Mutations in a minibinder against an acylphosphatase-like protein

This site asks a binder to cover a loop rich in aromatic side chains while accommodating the polar backbone and positively charged residues nearby. The target is an acylphosphatase-like domain-containing protein from the Parcubacteria group, and the binder is a helical protein of 79 residues. All structures and binding changes described here are computational predictions, not observations.

Target sequence: MIKSIESTIWGKSLNHKYVLWVYNNATRLELKGIVFFKNDGSIKIIAEGEEKNLLFFIKKLQCGRYFFPIFSQIENFSIVWQTPKHEFENFSISEALE

Starting binder sequence: SDEEEREILRRLAAGDRDIEGIARRLAAIVIEGGYTLAAISQGERLLARMFAAFSDDEEGREVLDELEEQLEELRRRAQ

The predicted pose of the binder on its target:
């Protein structure tokens, strides 16, 4: 069953490599949606796809890309499940939006 | 610790495919060792074993590449 999530991620070392990492994981999991930096430096993600793949994606987001805590980690993390809007044809990276 | 290293080696010999979990155990060795050059070196040796064990796993390779990059940065900071 297709589901949708909206996630916001806060942390000190969120950079373009992290955004690319999110993009690669979402694409590998056949998710559709978007990732972008907000003006405050946080990252926003909207992802739609099979629930099993979304749950795996959420686990990856929670663990983050860093194995060592001294490399500035995710400081806060939110997930909201929502109704799929079916607005996305692929998963993409965008500039910060309002 | 030597006990965690032996557990990692046991899992690799048993064909355990949980690359993320093994990678986290490797990281724990370095963290618990206080990020010393000796602990980092222990992690690097274990990483070489992981590269060999997962040589045919392209997705797993990405996990190992990230761990390798991070170990290299730890070494730079320790020197």

At the start, binder helices 2 and 4 meet the target loop from R65 to F71, and helix 4 also reaches target R28. Each variant is made from the template, the best design so far.

E59F with E66D in binder helix 4 is predicted to leave binding about as it is. F59 lies against target R28, as the glutamate did. The shorter D66 keeps the salt bridge to target R65 but leaves target F67, which binder V63 now touches, perhaps in compensation. Neither mutation is kept.

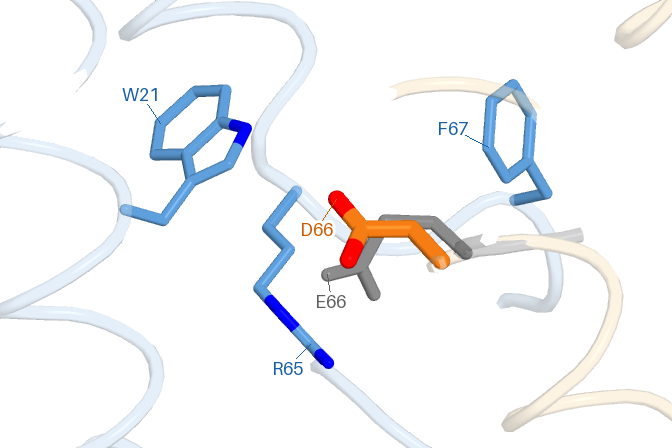
E66D with target W21, R65 and F67, showing the old side chain in gray, the new in orange and target residues in blue. Here and below, any dashes link polar atoms that lie close in one sampled model; some don't hold up in repeat predictions, and the text doesn't count them.

Variant E59F with E62D gives roughly the same predicted affinity, and the template stays. Binder F59 moves from target R28 to K60, while D62 retains the salt bridge to target R28, so either acid appears able to reach that charge.

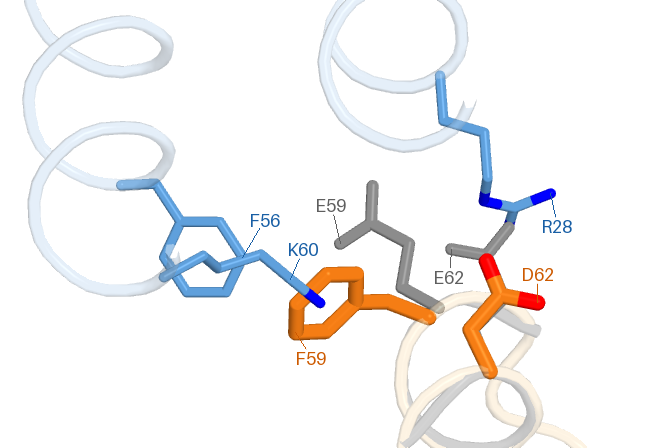
E59F and E62D with target R28, F56 and K60, the old binder overlaid on the new pose.

With Q70I in binder helix 4, predicted affinity falls, and the mutation is dropped. Q70 hydrogen bonds to the backbone of target R65 and F67 amid the target rings Y66, F68 and F71. The variant cannot be placed reliably, but an isoleucine side chain cannot make those bonds, which may explain the loss.

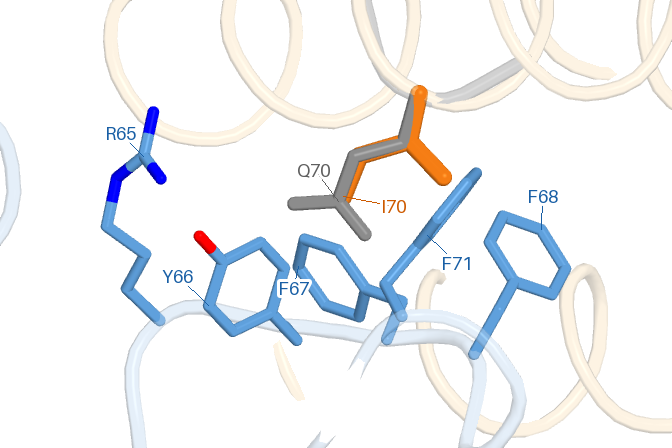
Q70I overlaid on the earlier pose, with target R65, Y66, F67, F68 and F71.

Q70D with L71I in the binder leaves modelled binding essentially unchanged and is not adopted. D70 keeps the bond to the target F67 backbone and takes over the salt bridge to target R65 from binder E66. I71 touches target F68, as leucine did. A small polar residue thus seems able to stand in for glutamine.

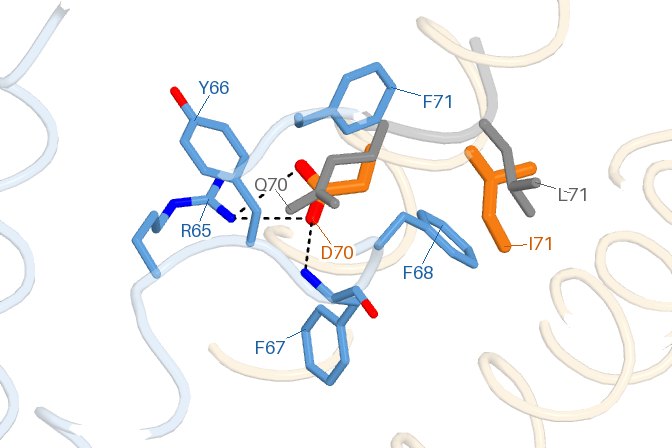
Q70D and L71I with target R65, Y66, F67, F68 and F71.

Variant E66D alone is about level in predicted affinity, so the template stays. Again the salt bridge to target R65 survives, and binder V63 picks up the contact with target F67 that the shorter acid gives up.

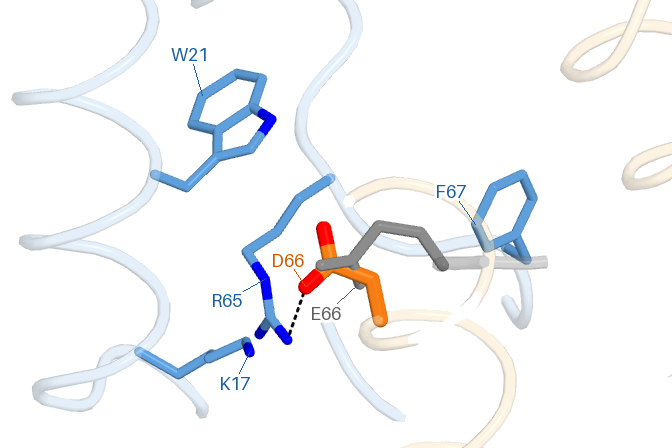
E66D with target K17, W21, R65 and F67.

With E62Q and L71F on the binder, computed affinity roughly matches the template, and neither is kept. The neutral amide replaces the salt bridge to target R28 with a hydrogen bond, and the new ring still meets target F68. Binder E66 also loses its salt bridge to target R65, at no evident net cost.

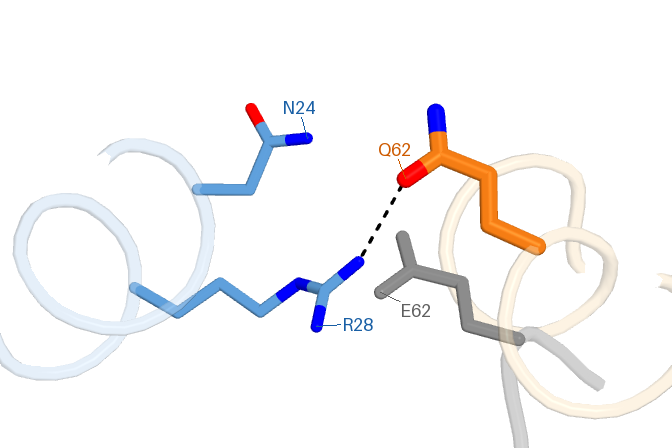
E62Q with target N24 and R28.

A23V with E59F in the binder greatly strengthens predicted binding and becomes the template. V23, in helix 2, offers target F67 a larger nonpolar side chain. F59 leaves target R28 for target F56, K59 and K60, where a ring can rest against another ring and the hydrocarbon stems of lysines. Binder E58 and E62 gain contact with target F56, and binder E20 with target C63, while binder E69 loses its salt bridge to target K17. Broader packing plausibly explains the gain, but neither mutation is tested alone, and E59F brought no benefit in its earlier pairings.

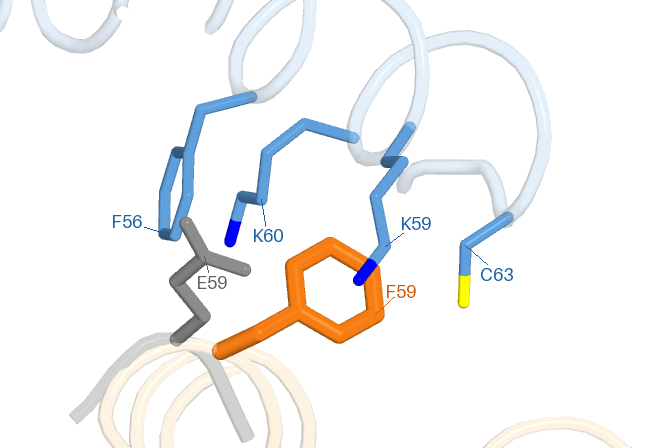
E59F with target F56, K59, K60 and C63, the old binder overlaid on the new pose.

Variant Q70F gives a large loss of predicted affinity and is discarded. The ring touches target R65 through F68 and F71 but forms neither of the glutamine's backbone bonds. Binder R24 also loses its bond to the target C63 backbone. Nonpolar contact apparently cannot replace hydrogen bonding here.

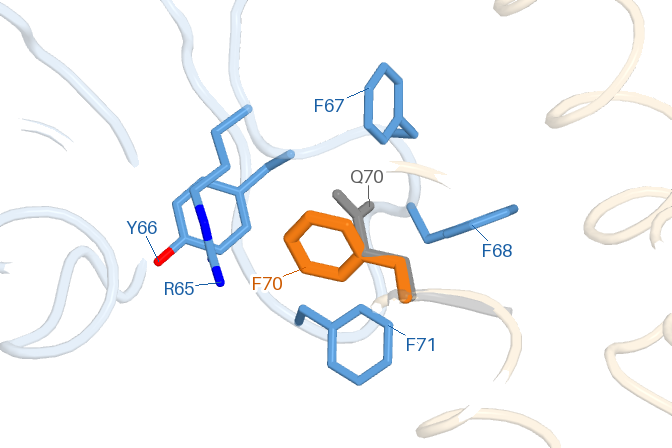
Q70F with target R65, Y66, F67, F68 and F71.

With E69L and Q70I on the binder, predicted affinity drops far below the template, which stays. No dependable pose emerges. The pair removes the charge that E69 now presents to target R65 and the amide that bonds to the loop backbone. Q70I was already unfavorable alone, so the share of E69L is unknown.

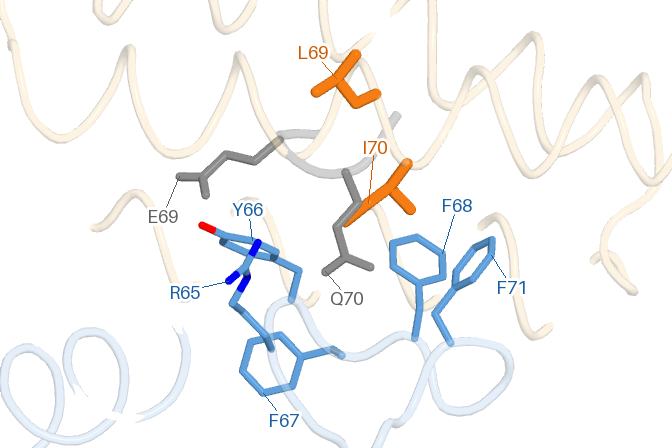
Q70I and E69L with target R65, Y66, F67, F68 and F71.

V30L in binder helix 2 leaves predicted binding much as it is and is not retained. Leucine touches target F68, as valine did, while binder I31 loses contact with that ring and binder E66 loses its salt bridge to target R65. The extra bulk seems merely to redistribute contacts.

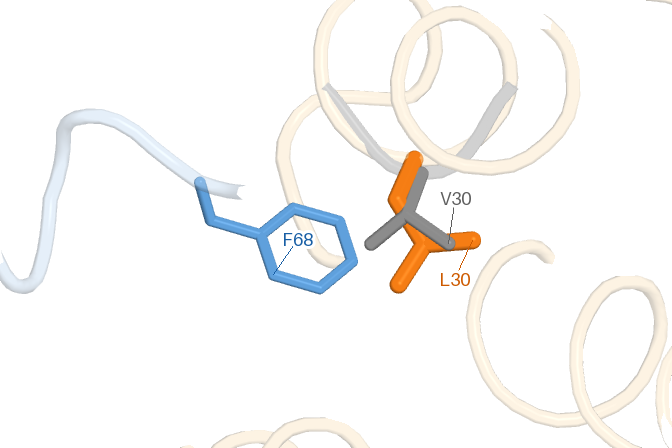
V30L with target F68.

Variant E4L gives a gain in predicted affinity and becomes the template. The position lies in binder helix 1, where neither glutamate nor leucine makes lasting contact with the target, so the contacts do not explain the result.

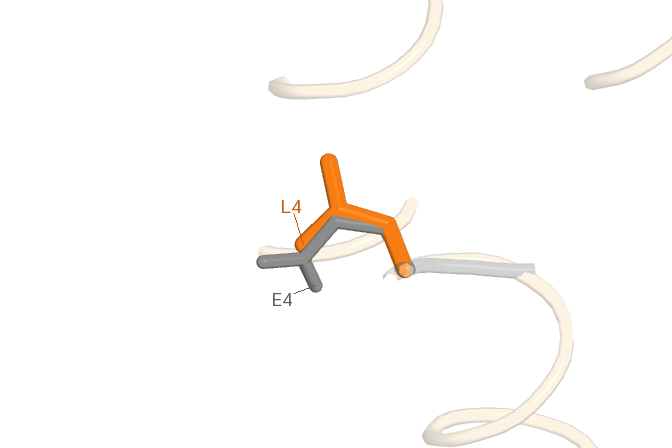
E4L, with no target residue near enough to draw.

With R24I and F59D on the binder, modelled affinity decreases sharply, and both are dropped. In the template, R24 bonds to the target C63 backbone and F59 rests on target F56, K59, K60 and C63. The variant's placement is uncertain, and losing the bond, the ring or both could be responsible.

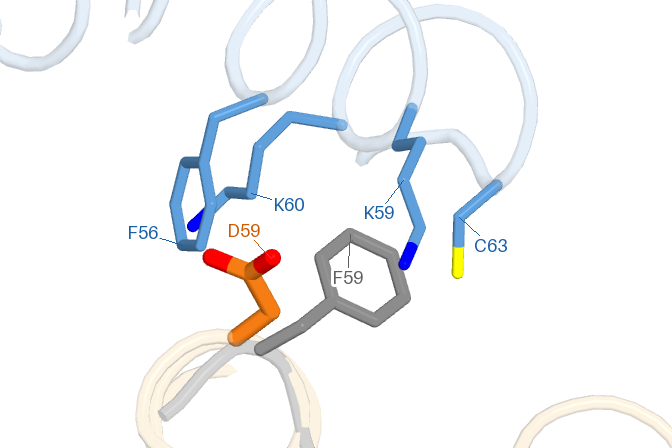
F59D overlaid on the earlier pose, with target F56, K59, K60 and C63.

E62D with E66D in the binder strengthens predicted binding, and both are carried forward. D62 keeps salt bridges to target R28 and K60 and contact with target F56. D66 keeps its hydrogen bond and packing with target W21 and its salt bridge to target K60, but loses the one to target R65. Binder F59 no longer touches target C63. No new contact explains the gain, though shorter acids may sacrifice less flexibility on binding. Both appeared in neutral variants of the starting design, so the benefit may depend on their pairing or on the changed interface.

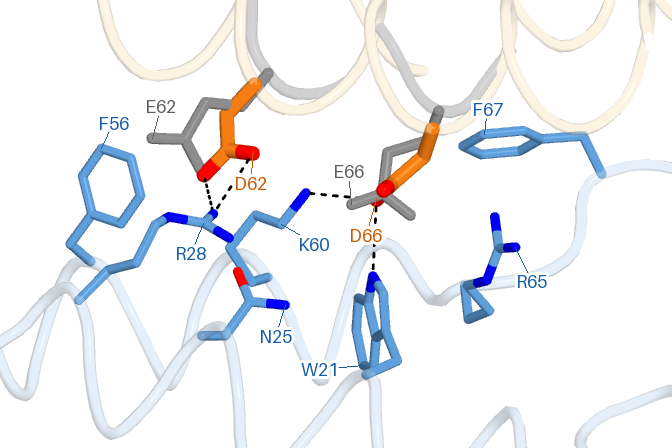
E62D and E66D with target W21, N25, R28, F56, K60, R65 and F67.

Variant E69F with R77L shows a steep loss of predicted affinity and is set aside. In the template, binder E69 pairs with target R65, and binder R77, near the end of helix 4, lies against target F71. Losing either interaction could matter, but the mutations are not separated and the variant has no trustworthy pose.

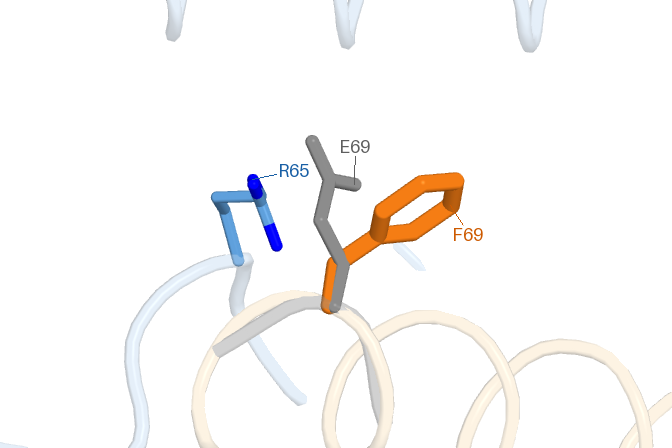
E69F overlaid on the earlier pose, with target R65.

With V23W and V63L on the binder, computed affinity is far lower, and the template stays. Both larger residues still touch target F67, as binder D66 and Q70 now do, but binder A27 loses that ring and L63 lacks the valine's contact with target C63. The added bulk may disturb a close fit.

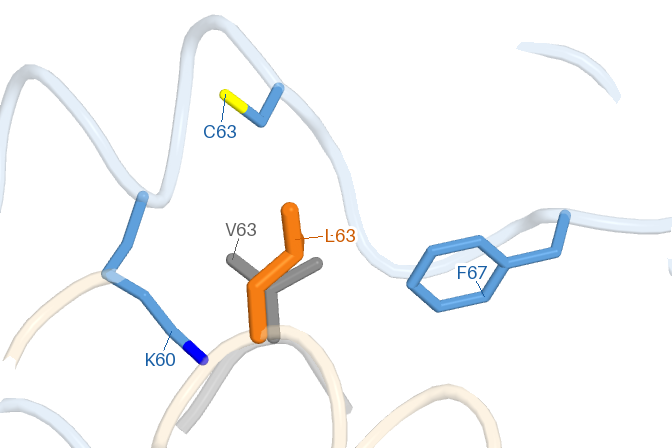
V63L with target K60, C63 and F67.

L67F in binder helix 4 greatly weakens predicted binding and is rejected. Like leucine, the new ring meets target F67 and F68. However, binder A27, E58 and F59 lose their contacts with target F67, F56 and K59, respectively, suggesting that the larger side chain shifts the binder on the site.

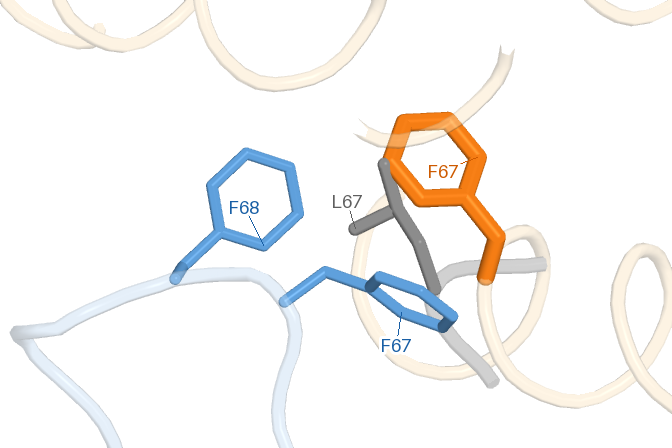
Binder L67F with target F67 and F68.

Variant D66I with Q70H gives a large predicted affinity loss and is not kept. Isoleucine cannot reproduce the polar bonds from D66 to target W21 and K60, and histidine may not match the glutamine's geometry at the target backbone. With no reliable structure, both explanations are tentative.

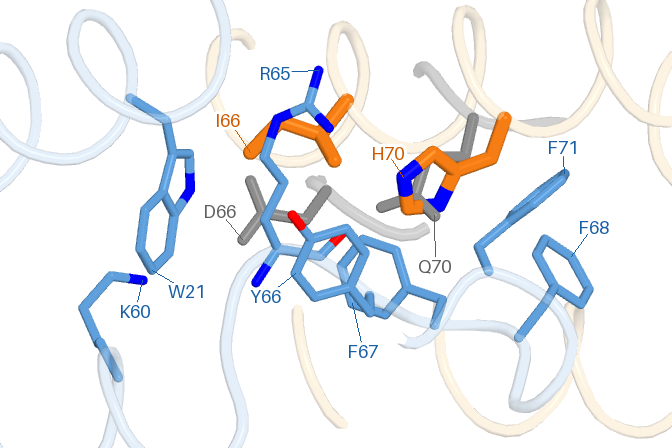
Q70H and D66I with target W21, K60, R65, Y66, F67, F68 and F71.

The best design carries E4L, A23V, E59F, E62D and E66D. It is predicted to bind far better than the start, and its interface is modelled with confidence.

Final binder sequence: SDELEREILRRLAAGDRDIEGIVRRLAAIVIEGGYTLAAISQGERLLARMFAAFSDDEFGRDVLDDLEEQLEELRRRAQ

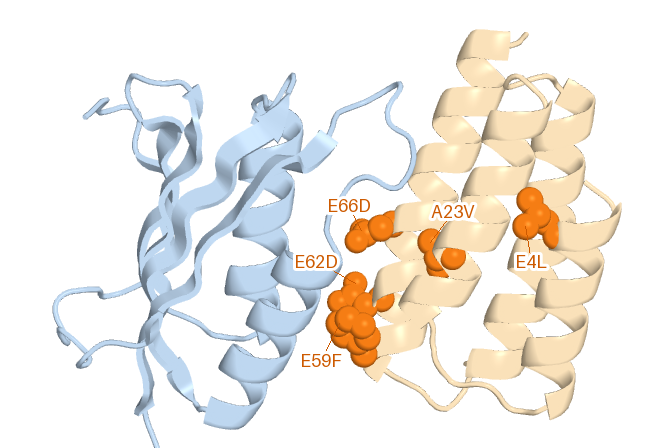
The final complex, with the target in pale blue, the binder in pale orange and the mutated side chains as orange spheres.

The predictions favor a nonpolar surface around target F67 and F68, built from binder V23, A27, V30, I31, Y35, V63, L67, L71 and L74. Within it, binder position 70 needs a side chain that can hydrogen bond to the loop backbone: glutamine serves, and aspartate is tolerated alongside L71I. At the target helices, the favored binder has phenylalanine at 59, introduced together with V23, against target F56, K59 and K60, and aspartates at 62 and 66 facing target R28, K60 and W21. Leucine at binder position 4 is also favored, for unclear reasons.

The predictions argue against hydrophobic residues at binder position 70 and against extra bulk near target F67, whether from L67F or from V23W with V63L. They also favor keeping binder R24, E69 and R77, although these are only ever replaced alongside another mutation.